# Shaping an antibody Fv against the biofilm growth-associated repressor

The target was the biofilm growth-associated repressor from Rhodobacterales.

Target sequence: MAKNAENAAAYLKTLAHSGRLMILCHIGSGEKSVSELEEILDLRQAAVSQMLARLREEGLVSTRREGKTIYYSLADDNTSQVISLLYALFCGPQPE

Starting Fv, numbered sequentially along each chain: VH: QITLKESGPTLVKPTQTLTLTCTFSGFSLSSSDRPVSWIRQPPGKALEWLALIIDEEQKLNNPSLKSRLTVTKDTSKNQVVLTMTNMDPVDTATYYCARSNPGGAFEYWGQGTLVTVSS VL: DIQMTQSPSSLSTSVGDRVTITCRASQGVEDELAWYQQKPGKAPKLLIYEADTLQSGVASRFSGSGSGTDFTFTISSLQPEDVATYFCQQSDWGIYTFGQGTKLEIK

In silico complex, binder last:
């Protein structure tokens, strides 16, 4: 019980950053390179790279190498479900 | 036990190119995506981040130093190498290599190497 | 380019006193803020990361707080071994920038 709570808290702390959430939302619709994320988010490469390193260390993203380019995608179905839920709660149709 | 050690020349003449090597112990560069950075500190002054490398496709140089910096990673030697061109006396500083945690804070540092740039 | 302004630049106080150092970012960095201790001739030592998270092995008298642009580092009860220079560092915006440091002395 306490170990699972610690793991969940670490996971949520990784999500508790607007830039990391935006990355996860964008790669949830398909893999993206660092360059694509820089352009989409209008952020510097170092900022995107550091956020991706954090997400990769926490197991939220996977990589695929194509030549010299690295593409990032959501690591598993659990992460996809969490991101879909957050998108539905905060980015979906607003209740009236 | 993770340790980092900087090596290279301690005296460089103006206009020359500086090459510094960071050697890792207790940690394999081939098995990790943790960013490795170079950071310098002029005597009595603030630290200045120079460059980072995750791998050959994910690098960044401090824009203020533009194309003077090249960073490479040699996983077979467990080393990261910094090259800085056109050295000037204002570049006199202690140079550190450091490894960051996922949050961008530098948790492991080398002992530093003082590089003096003078005629 | 995010500038980090640290205050005060130096501070002299007594063993047992509460020490407060502030760091201000020129634009918001959320919680991507770290604090370091550096003693003469040594590399910096990480104390706090993500604004308020204590690094493993660091004494509990050290703490951090803040978010966005205004951050505070606190030593709850100054010890003799805490004589050092303290730096903040931001990591949110693509280049890492450091504060100019606060030199802490015991009078």
């Amino acid at each position: 019980m306490a170990k699972n709570a610690e793991n969940a808290a670490a996971y949520l702390k990784t999500l508790a950053h607007s830039g990391r959430l935006m990355i996860l939302c964008h790669i949830g619709s398909g893999e993206k390179s660092v360059s694509e994320l820089e352009e989409i988010l209008d952020l510097r490469q170092a900022a995107v790279s550091q956020m991706l390193a954090r997400l990769r260390e926490e197991g939220l993203v996977s990589t695929r190498r194509e030549g010299k380019t690295i593409y990032y995608s959501l690591a598993d179905d659990n992460t996809s479900q969490v991101i879909s839920l957050l998108y539905a709660l905060f980015c979906g149709p607003q209740p009236e | 036990q993770i340790t980092l050690k900087e090596s290279g020349p301690t005296l460089v003449k103006p206009t020359q190119t500086l090459t510094l090597t960071c050697t890792f112990s207790g940690f394999s560069l081939s098995s990790s995506d943790r960013p490795v950075s170079w950071i310098r500190q002029p005597p009595g002054k603030a630290l200045e981040w120079l460059a980072l490398i995750i791998d050959e496709e994910q690098k960044l140089n401090n824009p203020s130093l533009k194309s003077r910096l090249t960073v490479t990673k040699d996983t077979s030697k467990n080393q990261v190498v910094l090259t800085m061109t056109n050295m000037d006396p204002v570049d006199t500083a202690t140079y550190y290599c450091a490894r960051s945690n996922p949050g961008g804070a530098f948790e492991y540092w080398g002992q530093g190497t003082l590089v003096t740039v003078s005629s | 380019d995010i500038q980090m302004t640290q205050s005060p630049s130096s501070l002299s106080t007594s063993v047992g006193d509460r020490v407060t150092i502030t760091c201000r970012a020129s634009q918001g960095v959320e919680d991507e803020l770290a604090w370091y201790q550096q003693k003469p001739g040594k590399a910096p030592k990480l104390l706090i990361y993500e604004a308020d998270t204590l690094q493993s092995g660091v004494a509990s008298r050290f703490s951090g707080s803040g978010s966005g642009t205004d951050f505070t580092f606190t030593i709850s009860s100054l010890q003799p071994e805490d004589v050092a220079t303290y730096f903040c560092q931001q990591s949110d915006w693509g280049i890492y920038t450091f504060g100019q440091g606060t030199k802490l002395e015991i009078k």

Every structure and every effect on binding described here was computed, not measured.

## The CDR3 loops and their heavy-chain neighbours

The first variant paired heavy-chain P35A in CDR-H1 with light-chain G94R in CDR-L3, and it was predicted to underperform the starting design. Neither could be placed reliably on the target, so no contacts explained the difference. The starting design remained the parent, the best design so far and the basis for new mutations.

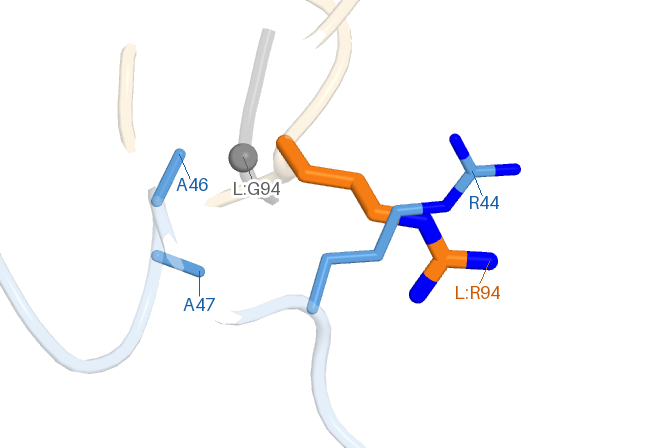
Light-chain G94R is shown with the old side chain in gray, the new one in orange and target R44, A46 and A47 in blue. In every panel, a dashed line is a polar contact in that particular model; a bond that most other predictions lack is treated as absent in the text.

According to the model, heavy-chain P102A in CDR-H3 with light-chain W93D in CDR-L3 likely enhanced binding. The Fv now had a defined position: heavy-chain A102 lay against target R54 and made a backbone hydrogen bond to it, while light-chain D93 formed a salt bridge with target R44. Removing proline may have freed the loop, and a carboxylate naturally complements arginine, but the two contributions could not be separated. Both mutations were carried forward.

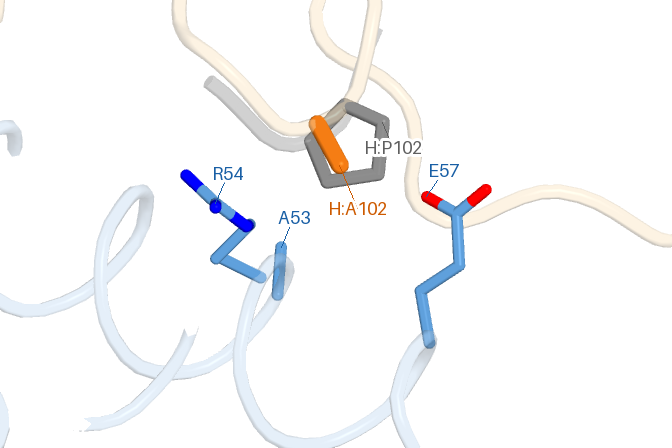
Heavy-chain P102A is shown with target A53, R54 and E57.

The computed binding call for heavy-chain E57N in CDR-H2 was essentially no change. The glutamate had only grazed target Q45 and K68, whereas the asparagine made a backbone hydrogen bond to Q45. That bond apparently added little by itself, and the parent was kept.

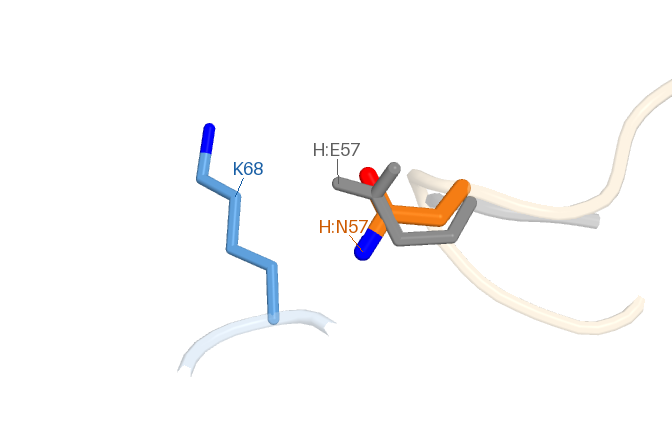
Heavy-chain E57N is shown with target K68.

A variant combining heavy-chain D33W and I54S with light-chain I95D was predicted to bind less well than the parent. In the parent, heavy-chain D33 in CDR-H1 formed a salt bridge with target R56, heavy-chain I54 in CDR-H2 brushed target S49, and light-chain I95 in CDR-L3 rested on target R44. The variant had no dependable placement. Giving up a charge pair and two aliphatic side chains may have been too much, although no single mutation could be blamed. None was retained.

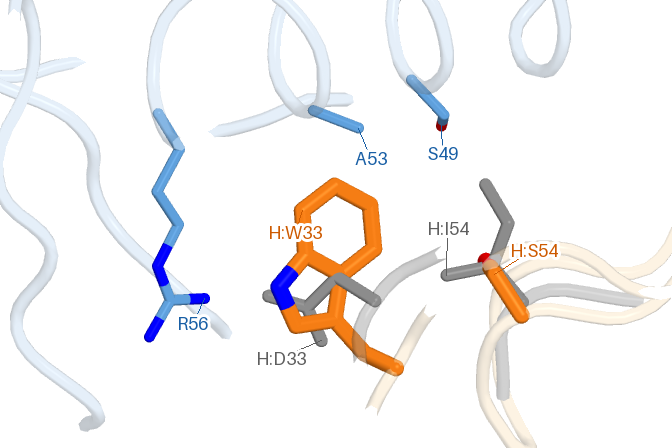
Heavy-chain D33W and I54S are laid onto the parent's pose, with target S49, A53 and R56.

## CDR-L1 and the heavy-chain flank

The model suggested that light-chain E32D in CDR-L1 likely strengthened binding. The glutamate had lain against target H17 and formed a salt bridge with target R20; the aspartate, one methylene shorter, hydrogen-bonded to H17 instead. Elsewhere, heavy-chain A102 gained packing against target A53, and light-chain S91 gained a backbone hydrogen bond to target Q50. The shorter acid may have let both CDR3 loops settle closer, outweighing the lost salt bridge. This variant became the parent.

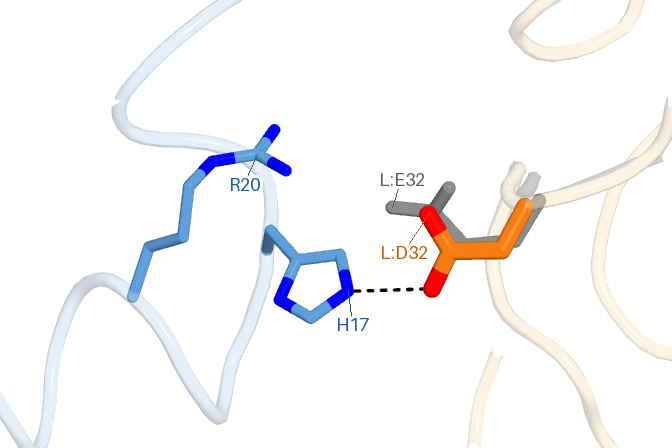
Light-chain E32D is shown with target H17 and R20.

For heavy-chain I54F and E57N together with light-chain I95L, the predicted result was a gain. Where heavy-chain I54 had scarcely reached target S49, the broader phenylalanine covered the helix surface at target A46 and S49. Heavy-chain N57 again made its backbone hydrogen bond to target Q45, and light-chain L95 kept the packing on target R44. The ring was a tempting explanation, but this comparison did not isolate it. All three mutations entered the parent.

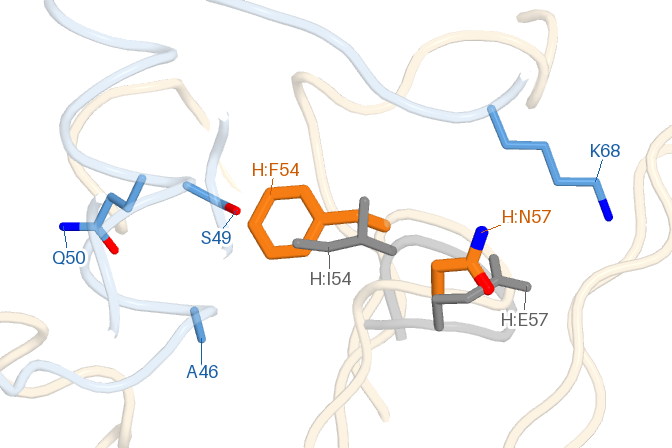
Heavy-chain E57N and I54F are shown with target A46, S49, Q50 and K68.

With heavy-chain S32T in CDR-H1, the Fv was predicted to perform like the parent. The serine had made only a glancing contact with target I70, and the threonine made no persistent one. There seemed little to lose at this edge, and the mutation was not adopted.

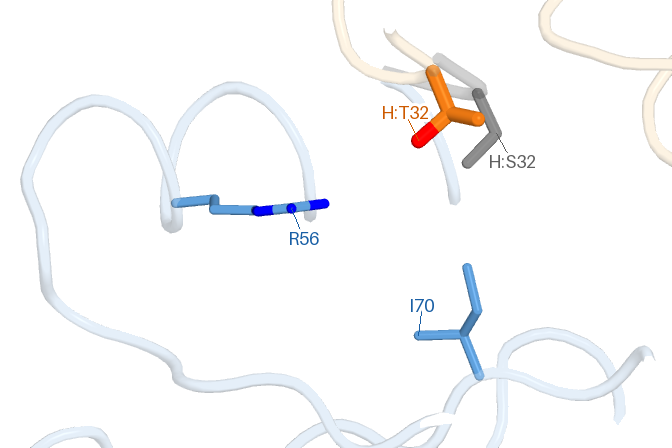
Heavy-chain S32T is shown with target R56 and I70.

## Along the target from R44 to E57

Heavy-chain S100G and A102P in CDR-H3, combined with light-chain D32E, were predicted to diminish binding greatly. Heavy-chain position 100 had no lasting target contact with either residue. Heavy-chain P102 still touched target R54 and E57 but lacked alanine's contact with target A53, while light-chain E32 exchanged the hydrogen bond to target H17 for its former packing and salt bridge to target R20. The two reversions plausibly undid the closer fit, though glycine could also have loosened the loop. The parent stayed.

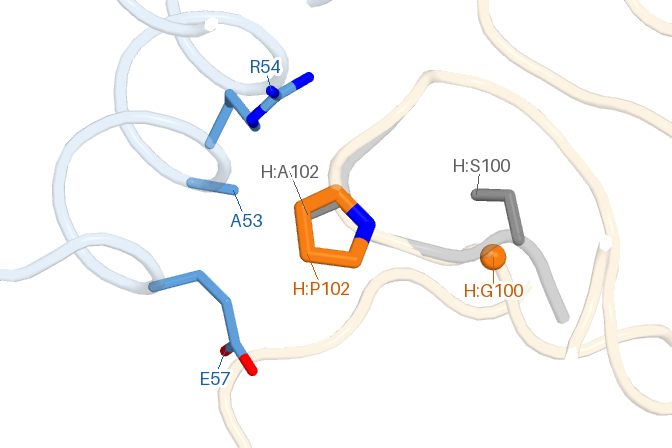
Heavy-chain A102P and S100G are shown with target A53, R54 and E57.

The modelled call for heavy-chain G103H in CDR-H3 was a loss. The glycine had lightly touched target Q50; the histidine leaned on target R54, and light-chain E50 picked up a salt bridge with target K13. However, heavy-chain A102 came away from target A53, suggesting that the added bulk displaced the loop. Glycine was retained.

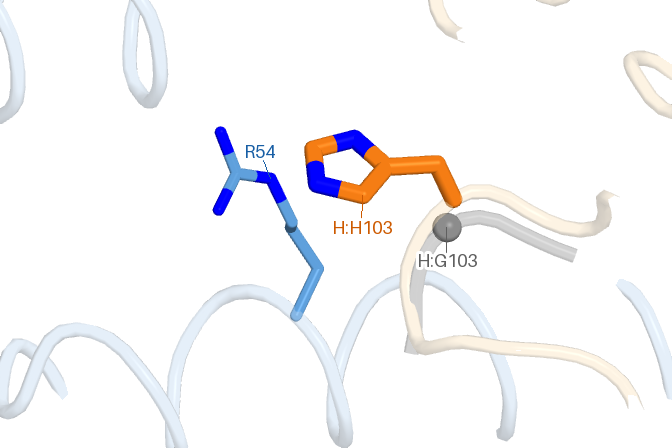
Heavy-chain G103H is shown with target R54.

Light-chain L95E in CDR-L3 gave a variant expected to underperform the parent. The glutamate preserved leucine's packing against target R44 and added a salt bridge to it, so the contacts alone did not explain the loss. Possibly the cost of desolvating another acid near light-chain D93 exceeded the return. Leucine stayed.

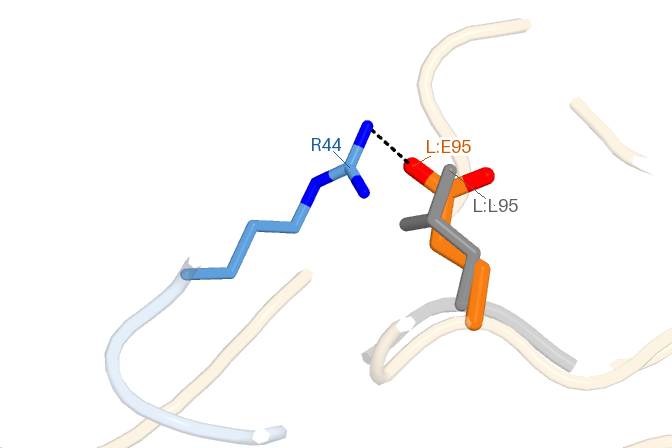
Light-chain L95E is shown with target R44.

By the model's account, heavy-chain K59N in CDR-H2 likely had no real effect on binding. The lysine's marginal contact with target Q45 disappeared, as did the hydrogen bond from heavy-chain Q58 to target S49. Both seemed dispensable here, but the variant did not replace the parent.

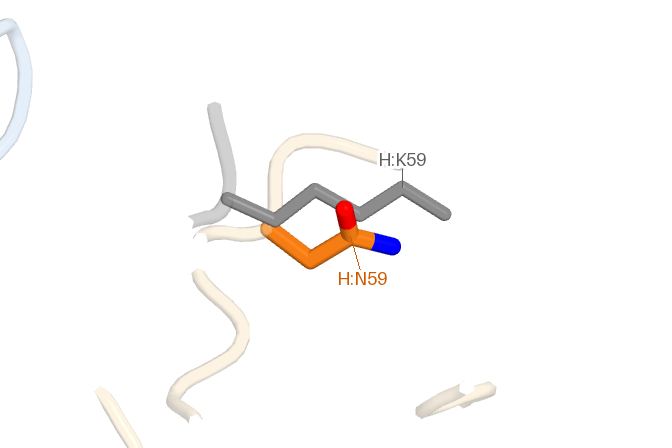
Heavy-chain K59N is shown, with no target residue near enough to draw.

The prediction for heavy-chain F54L in CDR-H2 with light-chain S91G in CDR-L3 was a large loss. Leucine only skimmed target S49, where phenylalanine had covered both A46 and S49. Light-chain G91 lost the backbone hydrogen bond to target Q50, perhaps because glycine made the loop more flexible, and heavy-chain A102 again left target A53. This variant alone could not apportion the damage, and it was discarded.

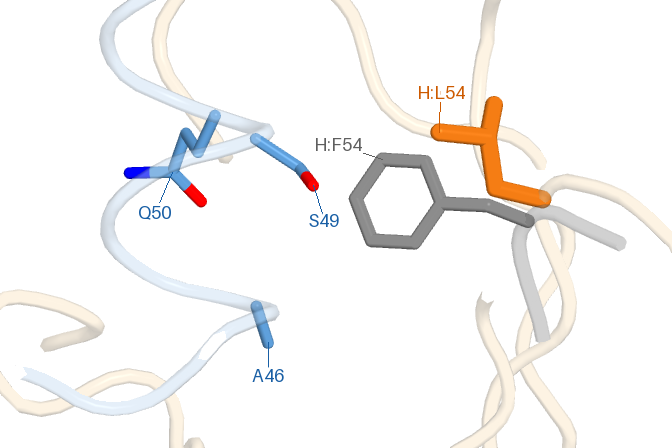
Heavy-chain F54L is shown with target A46, S49 and Q50.

Heavy-chain N57E and A102P with light-chain D32E were predicted to fall far short of the parent. Heavy-chain E57 traded the bond to target Q45 for packing on target I70, and heavy-chain P102 made a backbone hydrogen bond to target R54 in place of alanine's broad packing. Light-chain E32 formed salt bridges with target R20 and R54. Meanwhile, heavy-chain L52 and Q58 and light-chain S91 lost their contacts with target A46, S49 and Q50, respectively. The extra charge pairs apparently could not offset a poorer fit along the helix, and the parent was kept.

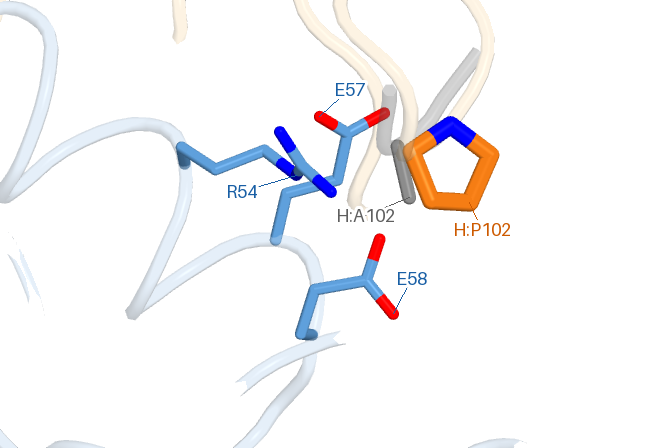
Heavy-chain A102P is shown with target R54, E57 and E58, with the parent laid onto the variant's pose.

In the model, heavy-chain A102I alone likely weakened binding a great deal. Isoleucine kept contact with target R54 and E57 but, like proline, not with target A53. A bulky, β-branched side chain probably could not sit as close to the helix as a methyl group. Alanine remained.

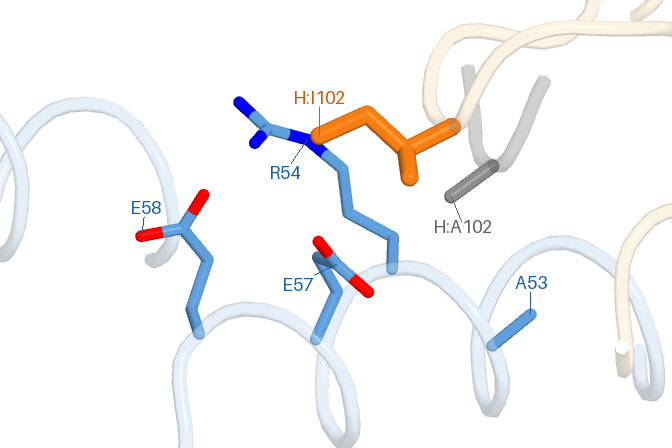
Heavy-chain A102I is shown with target A53, R54, E57 and E58.

## The patch at target H17 and S18

The computed call for light-chain E30T in CDR-L1 was a large loss. The glutamate had lain along target H17 and hydrogen-bonded to both the backbone and side chain of target S18. Threonine managed only a hydrogen bond to H17, and light-chain D93 lost its backbone hydrogen bond to target R44. The short, neutral side chain probably lacked the reach and paired acceptors to hold target S18. Glutamate was kept.

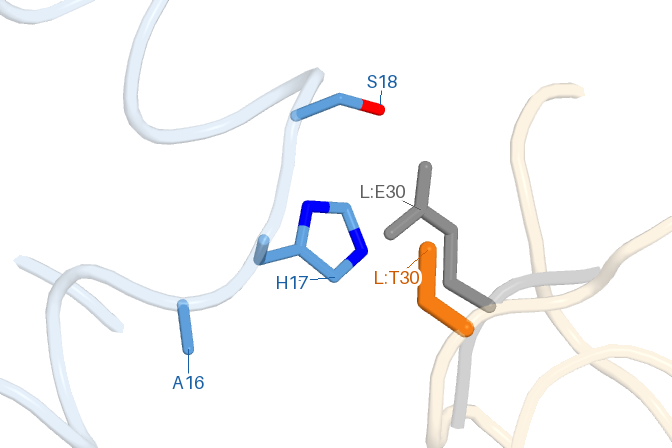
Light-chain E30T is shown with target A16, H17 and S18.

## CDR-H2 beside target A46

With heavy-chain F54L on its own, the Fv was predicted to bind about as well as the parent. Leucine made no sustained target contact, heavy-chain L52 left target A46, and target Q50 lost a hydrogen bond from light-chain Y96 while gaining one from light-chain S91. The ring's packing therefore seemed dispensable, which pointed to light-chain S91G, alone or in combination, as the source of the earlier pair's large loss. The parent retained phenylalanine.

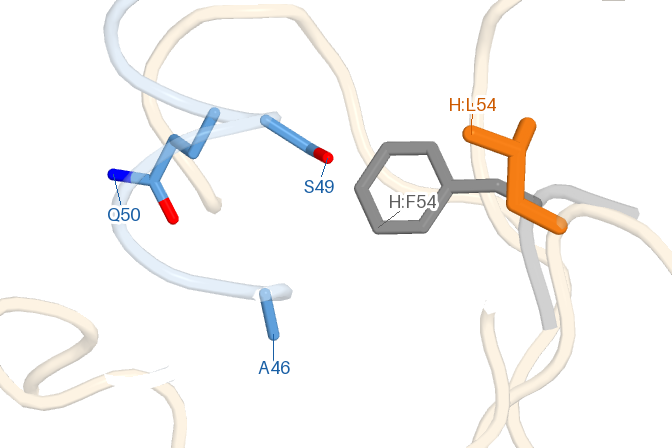
Heavy-chain F54L is shown beside target A46, S49 and Q50.

From the model, heavy-chain L60S in CDR-H2 likely enhanced binding. Leucine had just reached target R44 and A46, and serine only grazed A46. Heavy-chain L52 lost its packing on target A46, and light-chain D93 lost its salt bridge with target R44, so the contacts did not explain the gain. A small polar residue may simply have suited this rim position. The mutation was carried forward.

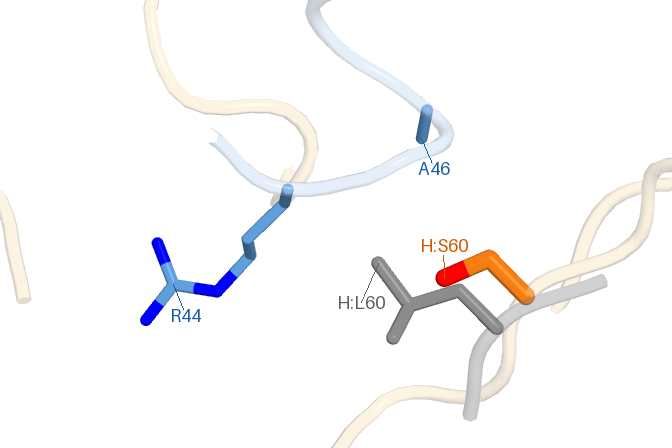
Heavy-chain L60S is shown with target R44 and A46.

## The whole interface

That last variant was the best overall, carrying heavy-chain I54F, E57N, L60S and P102A and light-chain E32D, W93D and I95L. It was predicted to bind far better than the starting design, with moderate confidence in the modelled interface.

Final Fv: VH: QITLKESGPTLVKPTQTLTLTCTFSGFSLSSSDRPVSWIRQPPGKALEWLALIFDENQKSNNPSLKSRLTVTKDTSKNQVVLTMTNMDPVDTATYYCARSNAGGAFEYWGQGTLVTVSS VL: DIQMTQSPSSLSTSVGDRVTITCRASQGVEDDLAWYQQKPGKAPKLLIYEADTLQSGVASRFSGSGSGTDFTFTISSLQPEDVATYFCQQSDDGLYTFGQGTKLEIK

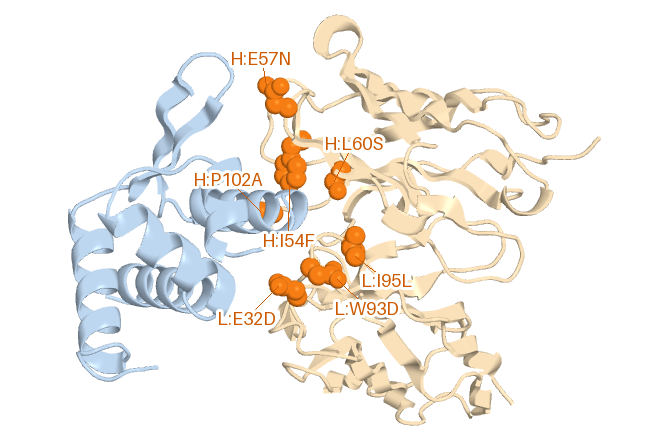
The final complex is shown with the target in pale blue, the binder in pale orange and side chains that differ from the start as orange spheres.

The predictions favored an acidic binder surface fitted closely to the target's basic face. Heavy-chain D33 paired with target R56, and light-chain D1, E50 and D52 with target R44, R54 and K13, while heavy-chain R34 met target E57. None of these binder residues was mutated alone.

The clearest preferences concerned size and reach. In CDR-H3, they were for small residues, heavy-chain A102 and G103; every variant that lost the alanine's contact with target A53 was predicted to bind worse. At target H17 and S18, they were for a long acid at light-chain position 30 and a short one at 32. In CDR-L3, the predictions favored light-chain L95 over glutamate against target R44 and, less directly, light-chain S91 and D93. Heavy-chain position 60 preferred serine to leucine, while heavy-chain positions 32, 54, 57 and 59 tolerated the single mutations tried.

The predictions argued against bulk or proline at the tip of CDR-H3, glycine at light-chain position 91, and giving up the hydrogen bonds to target S18. They also argued against adding salt bridges for their own sake, since several variants gained one and were still predicted to bind less well.